# A nanobody against a DUF2384 domain-containing protein

An arginine near the start of the target's chain stood out in the initial model, with both acidic and basic nanobody side chains gathered around it. It marked one edge of a largely helical site on a DUF2384 domain-containing protein from an Actinomycetes bacterium. All structures and outcomes here came from computer prediction, and none was measured in an assay.

Target sequence: MVRKGQVVSARTAAAVSKAALRASEYLGLKQKEFAQIVGVSPTKVSHLWAADYQLNSSIKSERENSILFIRLFKSLDAVLSDKEAARVWLRGENTALGDSPFNLIQSIEGLVHVVNYLESQQRQMDQ

Starting nanobody: QVQLVESGGGLVQPGRSLRLSCAASGYTFSIILMAWYRQAPGKQRELVASIILFGITEYADSVKGRFTISRDNGKNTVYLQMNSLKPEDTAVYYCNVNFGAYWGQGTQVTVSS

Computed backbone of the complex, before any changes:
Amino acid sequence: MVRKGQVVSARTAAAVSKAALRASEYLGLKQKEFAQIVGVSPTKVSHLWAADYQLNSSIKSERENSILFIRLFKSLDAVLSDKEAARVWLRGENTALGDSPFNLIQSIEGLVHVVNYLESQQRQMDQ
Amino acid sequence: QVQLVESGGGLVQPGRSLRLSCAASGYTFSIILMAWYRQAPGKQRELVASIILFGITEYADSVKGRFTISRDNGKNTVYLQMNSLKPEDTAVYYCNVNFGAYWGQGTQVTVSS
């Protein structure tokens, strides 16, 4: 039985927390908006900013949503390469997606949809 | 499909240096975390170092100050500079991306006089 690659170490969990917070600030998200997207209570998110809490690798929803959020940021930055353009894109209506990306990412289904869209756009650019 | 190609391993004397490289290709998703793990005979695979967005790095206590992880985002290539090598660093070193989803074949590092 091979168990490789399934467990995120505590050190990796710390790295995920730092990256997610920096990406949130880059995208201009309020703490409450970030909390909604990754599924963390407002109390926990304030502790993340104070470095009193780390996104727990053992809480599946926090881990999965945080990783998806970081993928969203990475792909969006690769596609637009501009902080203000990214912020505008996130909140603007998007005909291809049928809603603003900001509204879509409030649910896990929408977050996955937006991430897949951006990663597809990035793949086309990398060819 | 996804390929991780490791290189740079070898046999070296204690106190010397090696630089490992791992290039990722064939992926359809964003690579957000790149990491090095190692496994010595009879032991569990352990994290050595990881690097994620914004240059955020983490290290195992046993390698802090001696090893440095870095990445070339343009090539999705991760490096591990290993200085002041000790016999205890002898292991197969594995490249890993996106939290264990994809692994390389491993490269042997042997530190012995």
């Amino acid at each position: 039985m091979v168990r490789k690659g399934q467990v995120v170490s505590a050190r990796t969990a710390a790295a995920v927390s730092k990256a997610a917070l920096r990406a949130s600030e880059y995208l201009g998200l309020k703490q409450k908006e970030f909390a909604q997207i990754v599924g963390v209570s407002p109390t926990k998110v304030s502790h993340l900013w104070a470095a009193d809490y780390q996104l727990n690798s053992s809480i599946k929803s926090e881990r999965e949503n945080s990783i998806l959020f970081i993928r969203l940021f990475k792909s969006l930055d690769a596609v637009l390469s501009d902080k203000e353009a990214a912020r505008v894109w996130l909140r603007g209506e998007n005909t291809a997606l049928g809603d603003s990306p900001f509204n879509l990412i409030q649910s896990i289904e929408g977050l996955v949809h937006v991430v897949n869209y951006l990663e597809s756009q990035q793949r086309q650019m990398d060819q | 499909q996804v390929q991780l190609v490791e290189s740079g391993g070898g046999l070296v004397q204690p106190g010397r240096s090696l630089r490992l490289s791992c290039a990722a290709s064939g992926y359809t998703f964003s690579i957000i975390l790149m990491a090095w793990y190692r496994q010595a005979p009879g032991k569990q695979r352990e994290l050595v170092a990881s690097i994620i967005l914004f240059g955020i790095t983490e290290y195992a206590d046993s390698v802090k100050g001696r090893f440095t992880i870095s990445r070339d985002n343009g090539k999705n290539t991760v490096y591990l500079q290993m200085n002041s090598l000790k016999p205890e660093d002898t292991a197969v070193y594995y490249c890993n991306v996106n939290f264990g989803a994809y692994w390389g074949q491993g490269t042997q590092v042997t530190v012995s006089s």

Numbering is sequential along each chain, with no antibody scheme. Each mutant was made from, and compared with, the working design, meaning the best nanobody up to that point.

## CDR1 and CDR2 across the helices

Ile56Trp was predicted to impair binding. In CDR2, Ile56 had rested against the target's Ala15, Lys18, Ala19 and Arg22, and with tryptophan the complex could not be modelled reliably. The indole may have been too bulky to lie so close to a helix.

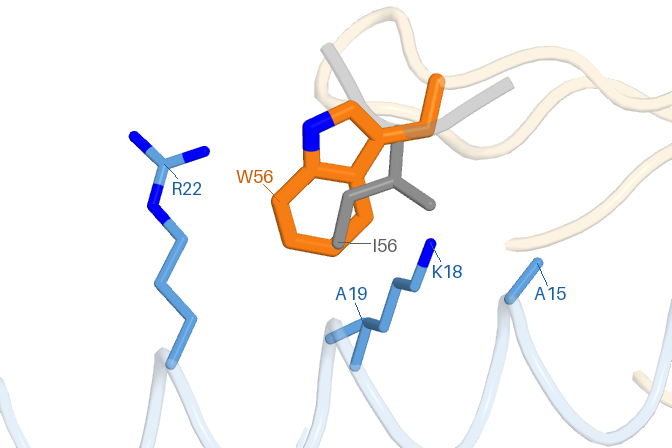
Ile56Trp beside target Ala15, Lys18, Ala19 and Arg22, with the old side chain gray, the new one orange and target residues blue. Here and below, any dashes link polar atoms that lie close in one sampled model; the text follows the consensus of the predictions, so the two can differ.

Phe29His + Ile32Leu + Leu53Phe reduced predicted binding. The binder's Phe29 had only grazed the target, but Ile32 and Leu53 had both leaned on target Ile70 and Lys74. Reshaping that shared patch may explain the uncertain docking, though no change was tested alone.

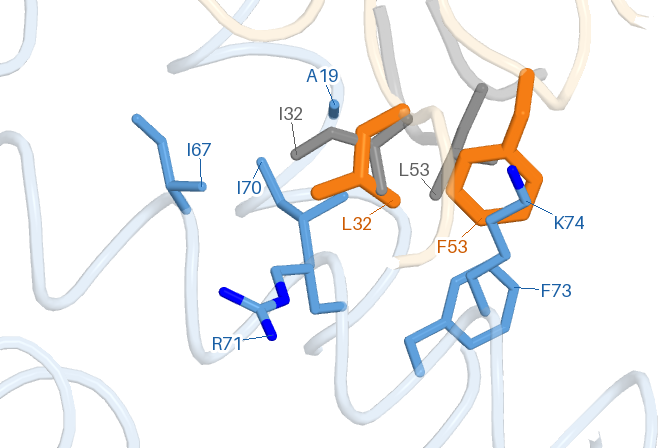
Ile32Leu and Leu53Phe near target Ile70, Arg71, Phe73 and Lys74.

With Ile31Glu + Phe54Ile + Tyr59Glu, predicted binding was reduced and no dependable complex emerged. The binder's Phe54 had covered target Ala19, Arg22, Ala23 and Phe73, whereas Ile31 brushed Lys74 and Tyr59 bonded to Arg11 through its backbone. Lost aromatic surface and added charge were both possible causes.

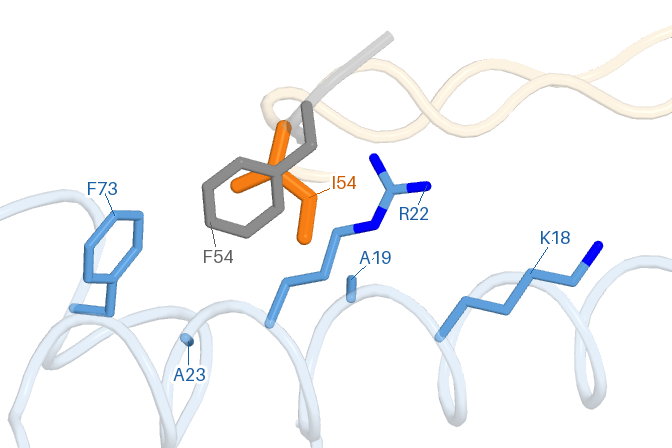
Phe54Ile, overlaid on the earlier pose, with target Ala19, Arg22, Ala23 and Phe73.

Leu33Val + Phe54Leu + Phe99Leu left predicted binding essentially unchanged. The nanobody shifted: its Leu54 kept no consistent contact, and Val33 touched the target only lightly. In CDR3, Leu99 retained phenylalanine's contacts with target Thr12, Val16 and Ile67 and added Val8, Ala13 and Arg63. Gains and losses apparently cancelled, and the starting design stayed in place.

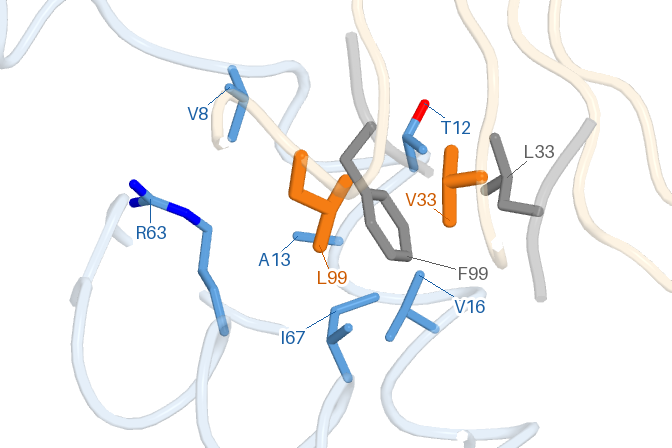
Phe99Leu and Leu33Val among target Val8, Thr12, Val16, Arg63 and Ile67.

Ile31Tyr + Ile32Thr + Ile56Val was predicted to impair binding, leaving the nanobody's placement uncertain. Threonine put a hydroxyl where Ile32 had met target Ile70, Arg71 and Lys74, valine shortened a helix contact, and tyrosine enlarged a peripheral residue. Poorer nonpolar packing was a plausible cause.

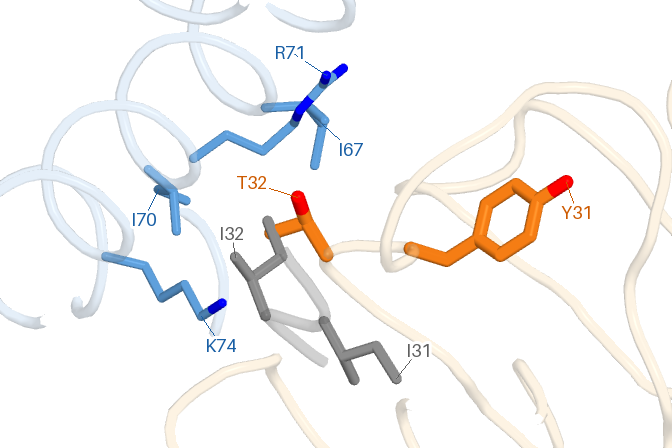
Ile32Thr and Ile31Tyr near target Ile67, Ile70, Arg71 and Lys74.

Ile31Leu was predicted to improve binding greatly, and the mutant became the working design. Both side chains merely skimmed target Lys74, so direct contact did not explain the gain. The nanobody moved, bringing its Tyr27 and Phe29 against target Glu119, with a hydrogen bond from Tyr27, while its Thr28 and Ser30 gave up hydrogen bonds. Leucine may have let CDR1 settle differently.

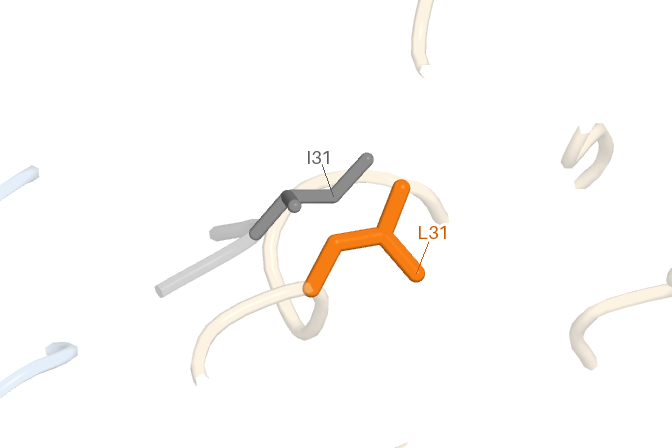
Ile31Leu, with no target residue near enough to be drawn.

## The nonpolar centre and its margins

Leu33Trp + Phe54Tyr + Asn98Gly sharply reduced predicted binding. In the shifted arrangement, the binder's Leu33 had contacted target Thr12 and Val16, its Phe54 target Ile70 and Phe73, and its Asn98 target Ile67. Crowding by tryptophan or a looser CDR3 could explain why the mutant found no clear position.

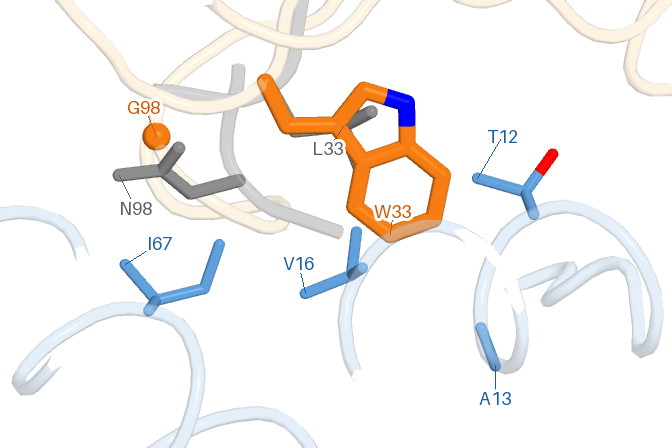
Leu33Trp and Asn98Gly, superimposed on the earlier pose, with target Thr12, Ala13, Val16 and Ile67.

For Ile52Asp + Phe54Asn + Glu58Leu, predicted binding was greatly reduced and the docking became unreliable. Aspartate placed a charge where Ile52 had met target Ala15, Val16 and Ala19, asparagine replaced a nonpolar ring, and leucine could not keep Glu58's salt bridge to target Arg11. Polar groups probably suited that greasy surface poorly.

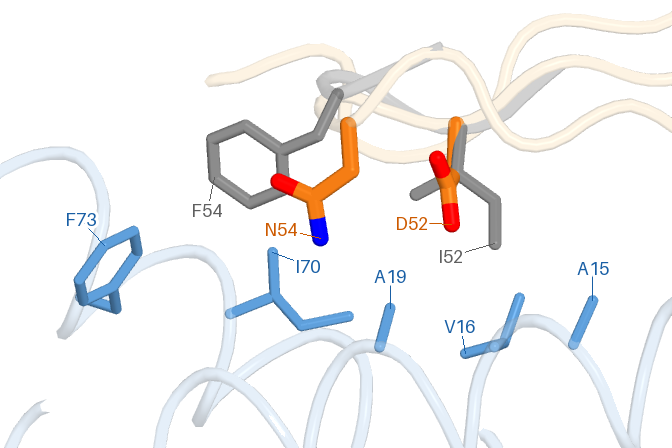
Ile52Asp and Phe54Asn, placed on the earlier pose, facing target Ala15, Val16, Ala19, Ile70 and Phe73.

Ile32Met was predicted to impair binding severely. Isoleucine had nestled against target Ile67, Ile70 and Arg71, and methionine yielded no trustworthy complex. Both are hydrophobic, so isoleucine's compact, branched shape seemed to matter, consistent with the earlier leucine and threonine mutants.

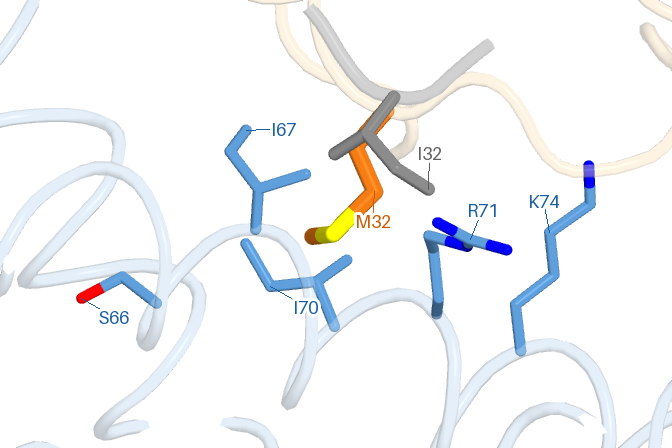
Ile32Met, overlaid on the earlier pose, beside target Ile67, Ile70 and Arg71.

Phe29Lys + Ser30Ile + Leu31Tyr lowered predicted binding steeply, with no well-defined complex. The binder's Phe29 had lain across target Glu119, Gln122 and Arg123, and its Ser30 against Arg71. Lysine removed a flat ring and brought positive charge near an arginine, although the two bulkier neighbours may also have contributed.

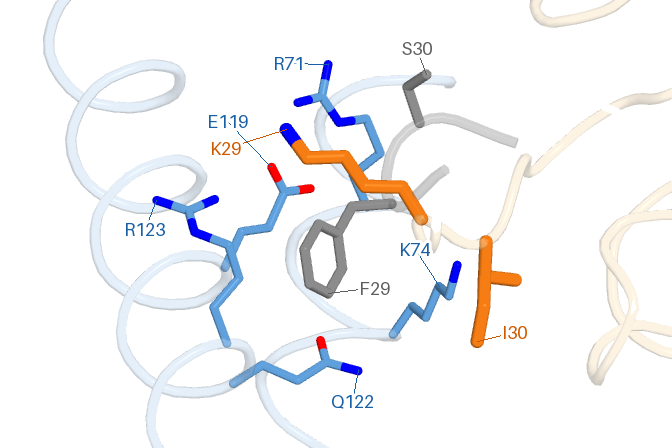
Phe29Lys and Ser30Ile, set on the earlier pose, with target Arg71, Lys74, Glu119, Gln122 and Arg123.

Tyr59Phe greatly reduced predicted binding and left the docking in doubt. The contacts did not account for this: Tyr59 had bonded to target Arg11 through its backbone, which phenylalanine shares.

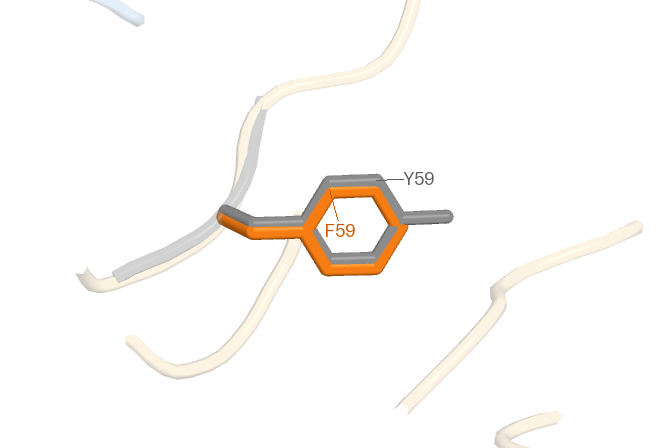
Tyr59Phe, superimposed on the earlier pose, with no target residue within drawing range.

Leu53Asn was predicted to impair binding heavily. Leucine had lain against target Lys74, and asparagine gave no credible arrangement. A lysine's long hydrocarbon stem offers nonpolar surface, which a short amide probably covered poorly.

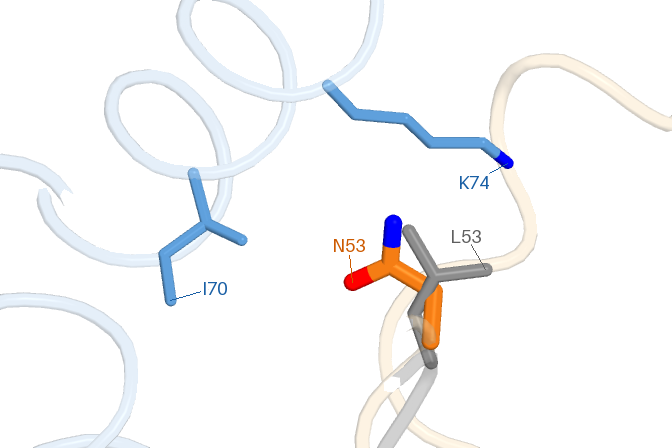
Leu53Asn next to target Ile70 and Lys74.

With Ile32Leu + Ile52Trp + Phe99Tyr, predicted binding fell far and the nanobody could not be placed with confidence. Its Phe99 had been surrounded by target Val8, Thr12, Ala13, Val16, Arg63 and Ile67. A hydroxyl there, an indole against target Ala15 and Val16, or altered branching beside target Ile70 could each have spoiled the fit.

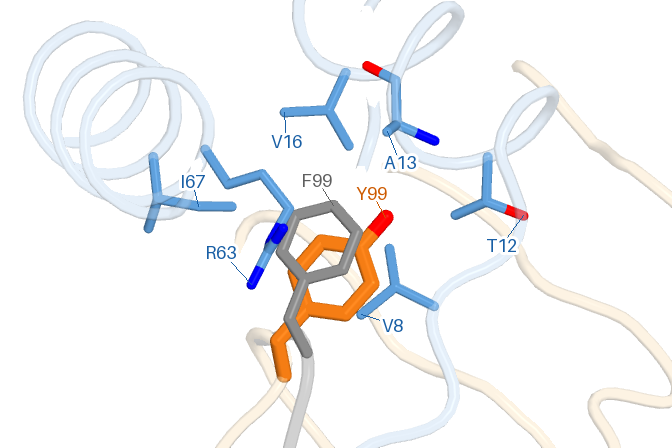
Phe99Tyr, overlaid on the earlier pose, among target Val8, Thr12, Val16, Arg63 and Ile67.

## CDR3 and the CDR1 rim

Ala101Glu was predicted to improve binding and was carried forward. Neither side chain at this CDR3 position made lasting contact with the target, so the contacts offered no explanation. A longer-range attraction to the arginine-rich site was conceivable.

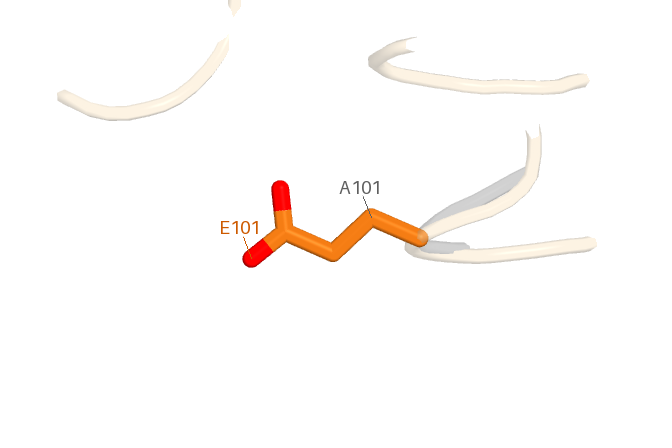
Ala101Glu, with no target residue close enough to appear.

Phe29Tyr + Phe54Trp + Asn96Ser improved predicted binding, and all three changes entered the working design. The binder's Tyr29 kept the packing on target Glu119, Gln122 and Arg123 and added a hydrogen bond to Asp126, as a hydroxyl allows. Its Trp54 touched target Phe73 but no longer Ile70, and position 96 stayed clear of the target. The new bond may have helped, but its share could not be isolated.

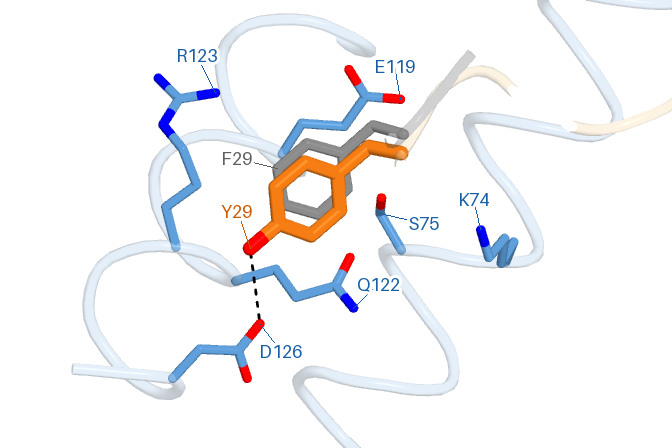
Phe29Tyr with target Lys74, Glu119, Gln122, Arg123 and Asp126.

## Around the target's first helix

Leu33Phe was predicted to impair binding drastically. Leucine had fitted against target Thr12 and Val16, and phenylalanine produced no convincing complex. Space seemed limited, since the smaller valine had been tolerated in an earlier combination and the tryptophan mutant had fared badly.

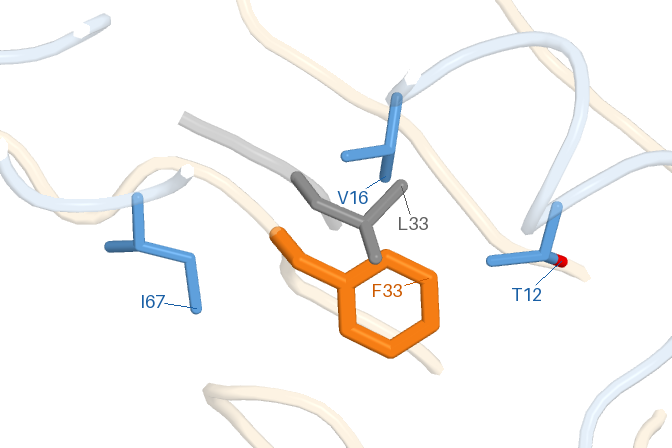
Leu33Phe beside target Thr12, Val16 and Ile67.

Under Tyr29Glu + Leu33Met + Phe99Leu, predicted binding was strongly reduced and the docking unresolved. Glutamate replaced the ring between the target's acidic Glu119 and Asp126, inviting repulsion, while the other changes altered packing on target Thr12 and Val16. Leu99 had been tolerated before, though in a different background.

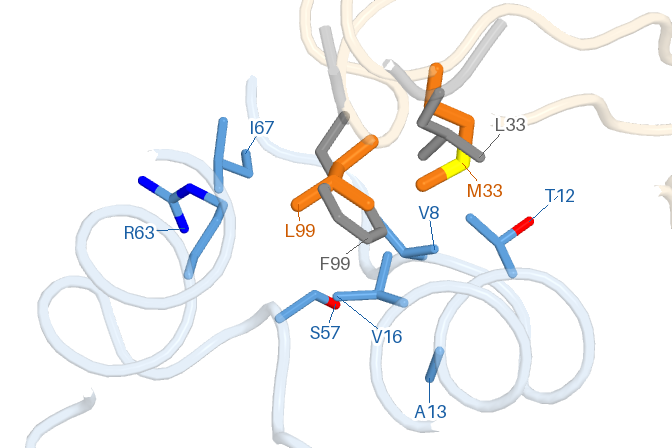
Phe99Leu and Leu33Met near target Thr12, Val16, Arg63 and Ile67.

Leu33Phe + Ser50Trp + Phe99Trp greatly reduced predicted binding, and no reliable complex formed. All three enlarged side chains that had touched target Thr12, and tryptophan removed the hydroxyl of Ser50, which had hydrogen-bonded to it. Crowding was likely, although Leu33Phe alone had already caused a large loss.

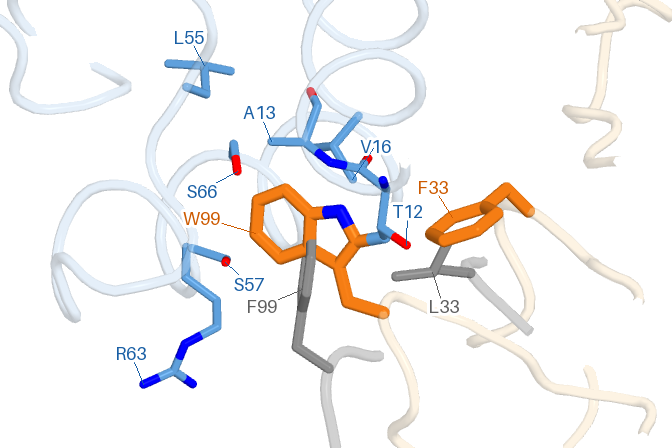
Phe99Trp and Leu33Phe near target Thr12, Ala13, Val16 and Arg63.

With Glu58Gln, predicted binding was about the same, and the change was not kept. Glutamine preserved the packing on target Arg11 and also reached Ala15. The charge therefore appeared dispensable here, perhaps because the binder's Asp61 already paired with that arginine.

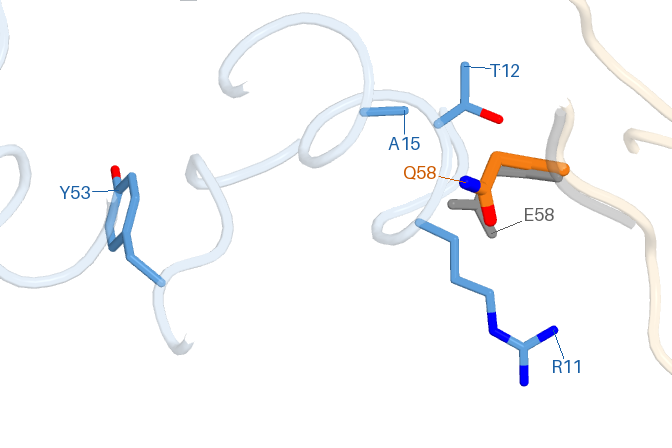
Glu58Gln with target Arg11, Thr12 and Ala15.

## What the site favors

The best design carried Phe29Tyr + Ile31Leu + Phe54Trp + Asn96Ser + Ala101Glu. It was predicted to bind far better than the starting nanobody, with a confidently modelled interface.

Final nanobody: QVQLVESGGGLVQPGRSLRLSCAASGYTYSLILMAWYRQAPGKQRELVASIILWGITEYADSVKGRFTISRDNGKNTVYLQMNSLKPEDTAVYYCSVNFGEYWGQGTQVTVSS

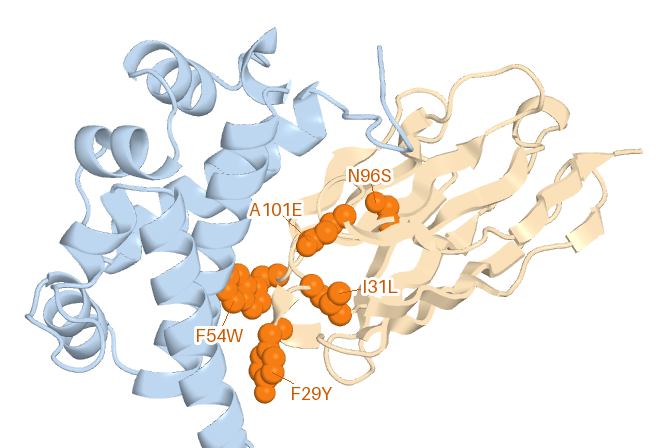
The final complex, with the target pale blue, the binder pale orange and the changed side chains as orange spheres.

The predictions favored a close-fitting nonpolar centre: the binder's branched Ile32 on target Ile67 and Ile70, its aliphatic Leu33 and Ile52 on target Val16, and its Phe99 between the helices. Its Leu53 lay along target Lys74, and its aromatic Trp54 met target Phe73.

At the edges they favored side chains able to form polar bonds, with the binder's Tyr27 and Tyr29 on the target helix from Glu119 to Asp126, its small Ser50 at target Thr12 and its Asp61 at target Arg11. Binder position 58 accepted either glutamate or glutamine. Leu31, Glu101 and the hydroxyl of Tyr59 were also preferred in the binder, for reasons the contacts did not reveal.

The clearest changes to avoid, according to the predictions, were methionine at binder position 32, an aromatic ring at 33, asparagine at 53, phenylalanine at 59 and, in the starting design, tryptophan at 56. Charge at 29 or 52 and extra bulk at 50, 52 or 99 also looked unfavorable, but were tested only in combinations.